The target was a HicA family toxin-antitoxin protein from Streptococcaceae.

Target sequence: MGKEKELQKIKDNPKSVTPERLESLCKKYGFMWKQGTNHSITSHALLEESYPIPRHKPIKPVYVKKVIKMIEKVIELEEGLSDER

Starting nanobody, numbered sequentially rather than by an antibody scheme: QVKLEESGGGSVQTGGSLRLTCAASGRTRSIISMGWFRQAPGKEREFVSGIAMRSPLTGYADSVKGRFTISRDNAKNTVDLQMNSLKPEDTAIYYCAALKISAPFETEDEYSYWGQGTQVTVSS

Predicted structure:
Amino acid sequence: MGKEKELQKIKDNPKSVTPERLESLCKKYGFMWKQGTNHSITSHALLEESYPIPRHKPIKPVYVKKVIKMIEKVIELEEGLSDER
Amino acid sequence: QVKLEESGGGSVQTGGSLRLTCAASGRTRSIISMGWFRQAPGKEREFVSGIAMRSPLTGYADSVKGRFTISRDNAKNTVDLQMNSLKPEDTAIYYCAALKISAPFETEDEYSYWGQGTQVTVSS
Repeated sequence: MGKEKELQKIKDNPKSVTPERLESLCKKYGFMWKQGTNHSITSHALLEESYPIPRHKPIKPVYVKKVIKMIEKVIELEEGLSDER
Repeated sequence: QVKLEESGGGSVQTGGSLRLTCAASGRTRSIISMGWFRQAPGKEREFVSGIAMRSPLTGYADSVKGRFTISRDNAKNTVDLQMNSLKPEDTAIYYCAALKISAPFETEDEYSYWGQGTQVTVSS
């Protein structure tokens, strides 16, 4: 359960999060990640909208916190789908 | 359970078009994404295109971008792959597959349900 602990670590300390670390976490939750020149774009099959993240090092906490909320939304949506078995 | 059936395969000349359809039946409500994969003779199976069933998200392998279009019809429980500007390199068995978990479209190992495949042959 490495992804759940990594999610909590980033939630507890959203400062100094590198783009590579955030990308790795997103991929563990099934997100797609496309890196462009000035922004990375992350997306998920359960979410209506993709999210552009400016390429700063480190990523500003406002973007990290938004991505965390997106991951939490995915977890919530997945739990709803498990009841359809 | 989920059953997937492909249709629309066949032979065309270079530059031609084909439309593949994948029909899903059974417990389809929990499907998160559908994908198309293909396997040419002597090659590993490869990702072609994917589509989310619950959002507008789609994806394509670089080799088919601009030529192939994936679409869905949730009322019919179908996913179509419109293949335009076909090349001999597109010759393969095309497989439909379904994801019931969160994963990127191209992660072949994560797909739980697979069709039997439909042959596409593109002659020069």

Nothing was tested at the bench, and all structures and effects on binding are a model's predictions.

The first variant put threonine in place of Ser102 in CDR3 of the binder. The serine lay against target His44 and hydrogen-bonded to it and to Glu78. The variant scored far below the starting design, which remained the template, the best design so far. No reliable binding pose emerged. Threonine keeps the hydroxyl but adds a methyl group, so the site probably had little room to spare.

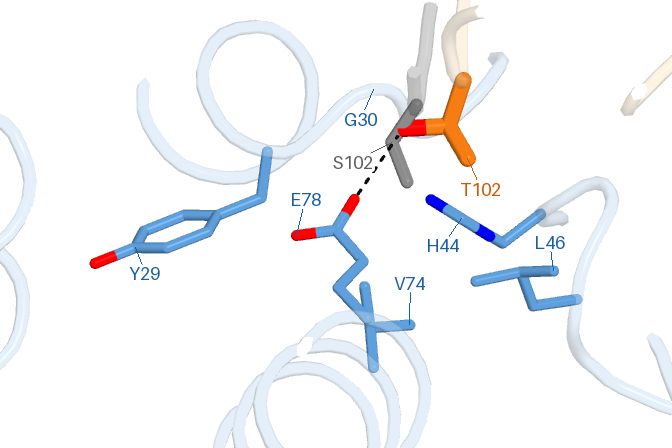
Threonine in place of Ser102 near target His44 and Glu78, with the old side chain gray, the new one orange and target residues blue. Throughout, dashed lines are the polar contacts of just the one model drawn; only those that persist from model to model count as bonds in the text.

Histidine was tried in place of Arg27, a CDR1 residue that hydrogen-bonded to the backbone of target Arg85. Predicted affinity decreased. The histidine made no lasting contact, perhaps because it was too short to reach.

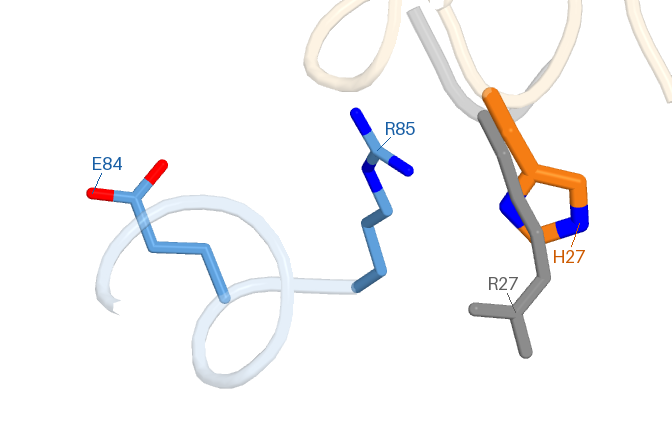
Histidine in place of Arg27, with target Glu84 and Arg85.

Valine in place of Ala103 enlarged a CDR3 side chain that only grazed target Gly30 and Met32. The modelled interaction got much weaker. Valine gained no contact, while binder Ser102 lost its hydrogen bond to target His44 and binder Ile32 left target Leu81. The branched side chain may have shifted the loop.

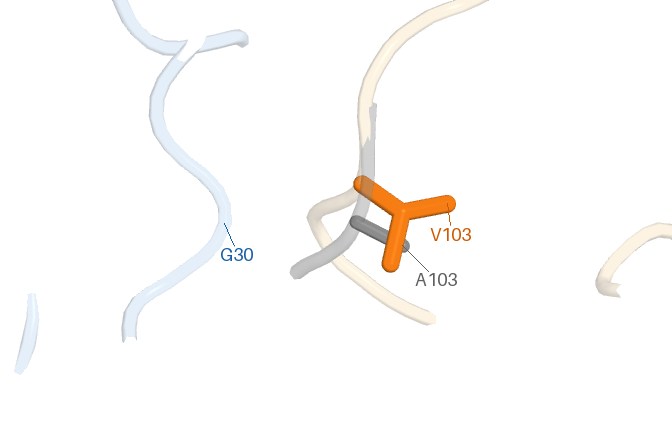
Valine in place of Ala103, with target Gly30.

Methionine in place of Ser102 again altered the binder's partner for target His44 and Glu78. This variant came out far behind in the prediction. The model could not place it with confidence, consistent with a site that needed a small hydrogen-bond donor.

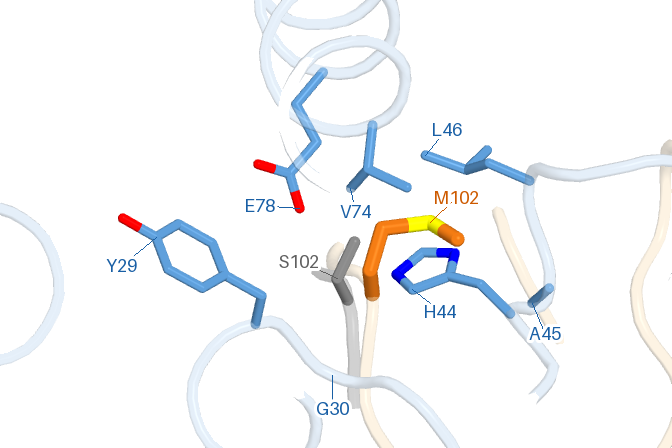
Methionine in place of Ser102, overlaid on the template's pose near target His44 and Glu78.

In CDR2, phenylalanine was put in place of Leu57, which rested against target Met32, Ser43 and His44. The substitution was predicted to destabilize the complex greatly. The ring kept Ser43 but otherwise lay along target Glu48, Glu49 and Ser50, and binder Arg54 lost contact with target Leu81. An aromatic ring may have been too bulky to sit there without disturbing the loop.

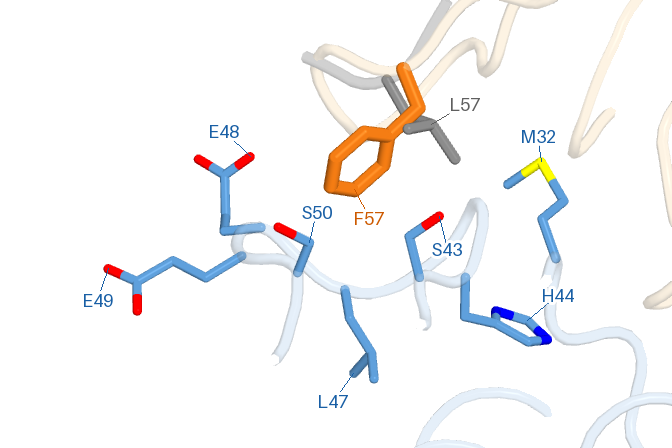
Phenylalanine in place of Leu57, with target Met32, Ser43, His44 and Glu48 to Ser50.

One variant combined tyrosine in place of Ile32, tryptophan in place of Leu57 and tyrosine in place of Ser102. Binder Ile32, in CDR1, touched target Leu46 and Leu81, while the other two flanked target His44. Predicted affinity decreased sharply. No dependable pose was found; crowding seemed likely, though no single ring could be blamed.

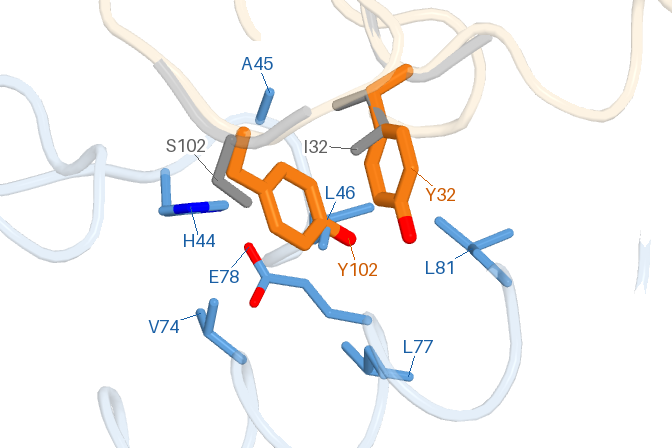
Tyrosines in place of Ser102 and Ile32, overlaid on the template's pose near target His44, Leu46, Glu78 and Leu81.

Lysine in place of Glu110 reversed the charge of a CDR3 residue that had no persistent contact with the target. The variant scored above the template and replaced it. The lysine did not engage the target either, so contacts did not explain the gain.

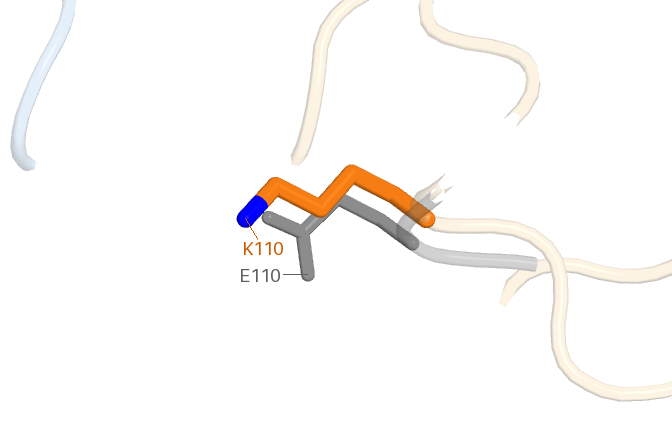
Lysine in place of Glu110, with no target residue near enough to draw.

The next variant carried asparagine in place of Leu57, glutamate in place of Lys110 and aspartate in place of Ser112. Of these binder residues, only the leucine touched the target, at Met32, Ser43 and His44. The modelled interaction got far weaker. Asparagine hydrogen-bonded to the backbone of target His44 and Leu47, both acidic residues stayed clear, and binder Arg54 lost its salt bridge to target Glu84. Lost nonpolar contact and the removal of the favorable lysine could both have contributed.

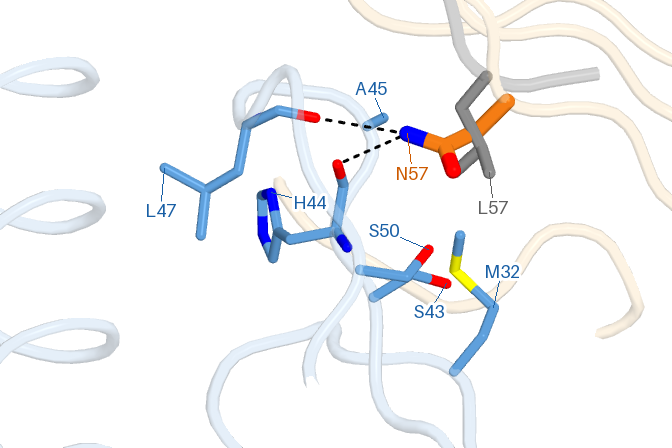
Asparagine in place of Leu57, with target Met32, Ser43, His44 and Leu47.

Isoleucine in place of Leu57 changed the shape, but not the size, of the side chain facing target Met32, Ser43 and His44. Predicted affinity was about unchanged, and the template was kept. Isoleucine touched only Ser43, binder Arg29 lost a salt bridge to target Glu84, and binder Arg54 left target Leu46. Moderate size and aliphatic character apparently mattered more at position 57 than the exact contacts.

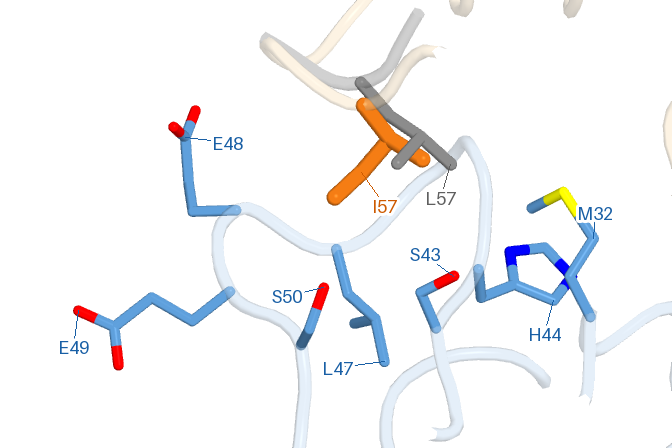
Isoleucine in place of Leu57, with target Met32, Ser43 and His44.

Leucine in place of Ile31, threonine in place of both Ser55 and Ile101, and aspartate in place of Thr107 were tried together. Only Ser55, in CDR2, had engaged the target, hydrogen-bonding to the backbone of Ala45 and Leu47. The variant came out level in the prediction and was not adopted. Thr55 kept the Ala45 bond and nestled against target Leu46, Leu47 and Glu48, while the other new residues made no contact. Losses at binder Arg29, Arg54 and Pro56 may have offset the added packing.

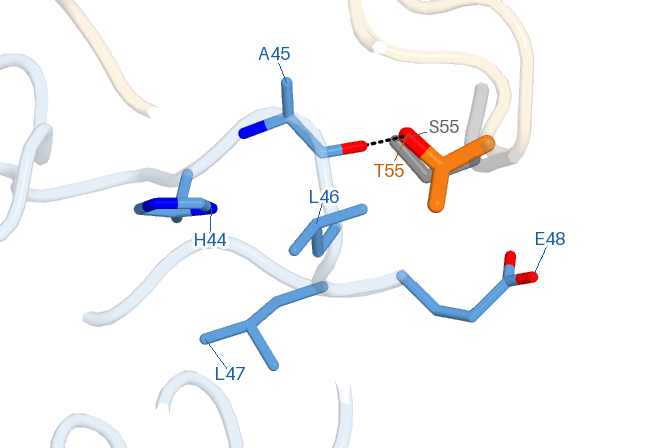
Threonine in place of Ser55, with target His44 to Glu48.

Another variant had asparagine in place of Arg54, tyrosine in place of Pro56 and isoleucine in place of Ser102. Besides the serine's hydrogen bonds, this affected the proline's contact with target Glu48 and the arginine's with target Leu46, Leu81 and Glu84. It scored far below the template. Its pose was uncertain, and losing Ser102 might alone have been enough.

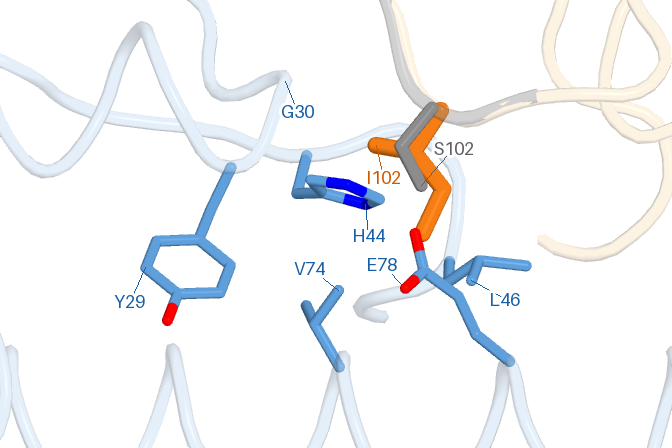
Isoleucine in place of Ser102, overlaid on the template's pose near target His44 and Glu78.

Glutamate in place of Ser102 offered a carboxylate where the hydroxyl had bonded to target His44 and Glu78. This was predicted to destabilize the complex severely. The model settled on no convincing pose. Extra length probably hurt, and repulsion from Glu78 may have added to it.

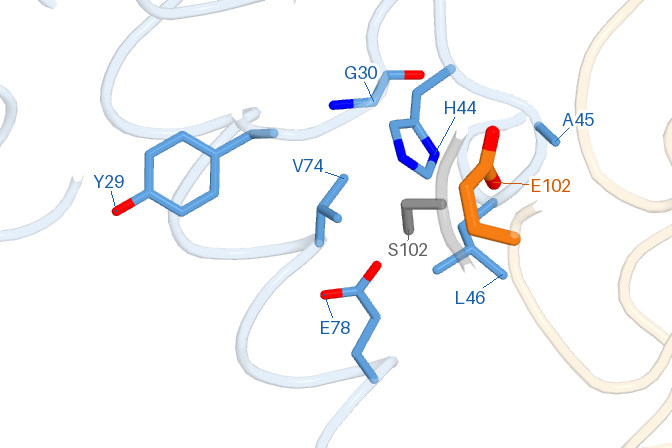
Glutamate in place of Ser102, with target His44 and Glu78.

Threonine in place of Ser55 was then joined by isoleucine in place of Lys100 and tryptophan in place of Phe105, both in CDR3. The serine bonded to target Ala45 and Leu47, the lysine's backbone bonded to target Arg85, and the phenylalanine lay on target Met32. Predicted affinity increased, and this became the template. Thr55 made the same contacts as in its earlier variant, Ile100 kept the backbone bond, and Trp105 stayed on Met32. Binder Pro104 gained target Lys27, although binder Arg54, Pro56 and Leu57 each lost a contact. Broader nonpolar packing may have helped, but no substitution could be credited individually.

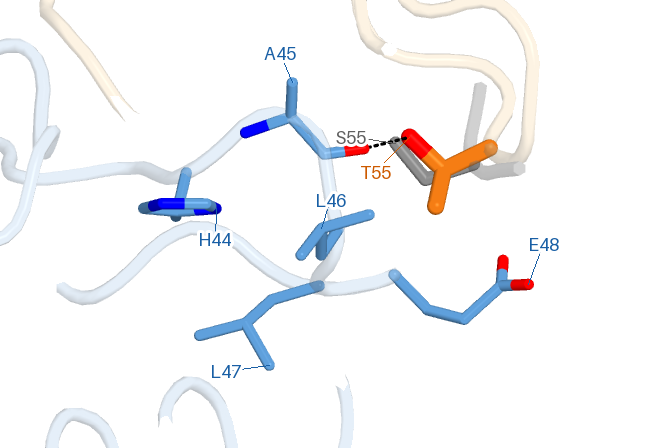
Threonine in place of Ser55, beside target Ala45, Leu46, Leu47 and Glu48.

Tyrosine in place of Arg54, arginine in place of Thr55 and threonine in place of Ser102 altered the binder's contacts with target Leu81 and Glu84, Ala45 to Glu48, and His44 and Glu78, respectively. The variant came out far behind in the prediction. It had no reliable pose, as with Thr102 alone, so little could be inferred about the CDR2 substitutions.

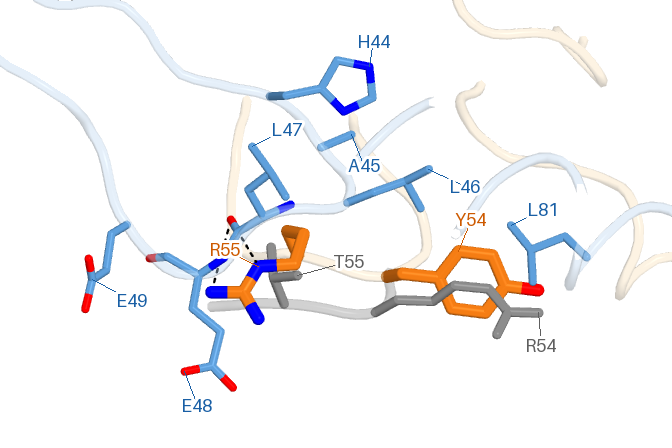
Arginine in place of Thr55 and tyrosine in place of Arg54, with target Ala45 to Glu49 and Leu81.

In CDR1, tryptophan was put in place of Ser30, which touched target Arg85 and hydrogen-bonded to it through the backbone. The modelled interaction got much weaker. The ring lay against target Ser82 and Arg85, but the backbone bonds from binder positions 30 and 100 both disappeared. In this setting, the ring seemed to be accommodated at their expense.

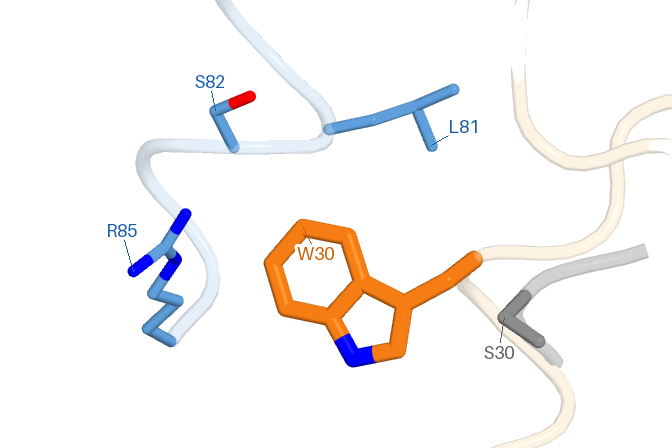
Tryptophan in place of Ser30, with target Leu81, Ser82 and Arg85.

Tyrosine in place of Pro56 changed a CDR2 residue that by now only brushed target Glu48. Predicted affinity decreased steeply. No trustworthy pose was obtained. So light a contact could hardly explain this; proline may instead have held the loop in shape, or tyrosine may have been too large.

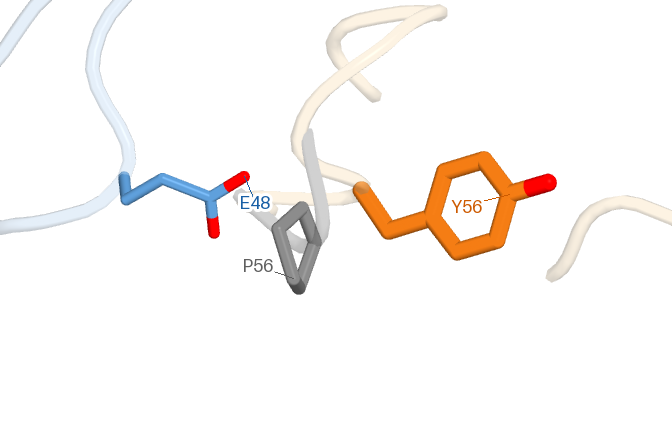
Tyrosine in place of Pro56, overlaid on the template's pose near target Glu48.

A further variant combined serine in place of Arg29, tryptophan in place of Ser30, isoleucine in place of Leu57 and aspartate in place of Glu106. The arginine and glutamate only grazed target Glu84 and Met32, respectively; Ser30 held target Arg85, and Leu57 touched target Ser43 and His44. The combination was predicted to stabilize the complex and became the template. Ser29 and Asp106 made no lasting contact, Ile57 met target Ser43 and Glu49, and binder Pro56 regained target Glu48. This time Trp30 lay against Arg85 with both backbone bonds intact. A smaller neighbor at position 29 may have let the ring settle, though that was not tested separately.

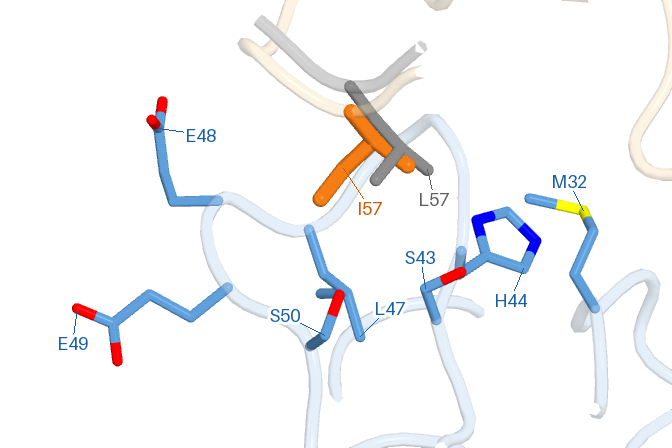
Isoleucine in place of Leu57, with target Ser43, His44 and Glu49.

Arginine in place of Trp30 exchanged the binder's ring at target Arg85 for a positive side chain. The variant scored below the template. Arg30 did not engage the target, and binder Ile100 lost its backbone bond to Arg85, possibly because the two arginines repelled each other.

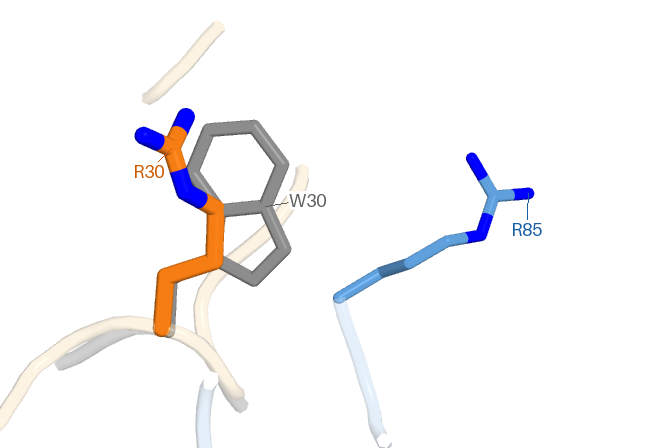
Arginine in place of Trp30, with target Arg85.

The best design overall was therefore the template that had acquired Ser29, Trp30, Thr55, Ile57, Ile100, Trp105, Asp106 and Lys110. It came out far ahead of the starting design in the prediction, with a confidently modelled interface.

Final sequence: QVKLEESGGGSVQTGGSLRLTCAASGRTSWIISMGWFRQAPGKEREFVSGIAMRTPITGYADSVKGRFTISRDNAKNTVDLQMNSLKPEDTAIYYCAALIISAPWDTEDKYSYWGQGTQVTVSS

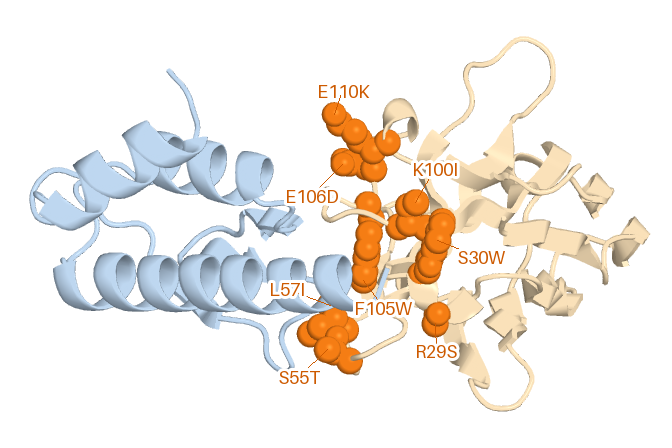
The final complex, with the target pale blue, the binder pale orange and side chains that differ from the start as orange spheres.

The predictions favored, above all, serine at binder position 102, bonded to target His44 and Glu78; every larger residue tried there cost the pose. They also favored alanine over valine beside it, with Pro104 against target Lys27 and Gly30 and an aromatic residue at 105 on target Met32. Along the target loop from Ser43 to Glu49, the preferred binder residues were serine or threonine at 55, proline at 56, and leucine or isoleucine at 57. Binder Ile32 covered target Leu46 and Leu81, binder Ala52 touched target Ala45, and framework Asp62 paired with target Lys34.

Target Arg85 was best held by backbone hydrogen bonds from binder positions 30 and 100, and tryptophan at 30 was favored only in a combination that preserved them. Arginine was preferred to histidine at binder position 27, and lysine to glutamate at 110. The predictions argued against added bulk at binder positions 102 and 103, aromatic rings at 56 and 57, and arginine at 30.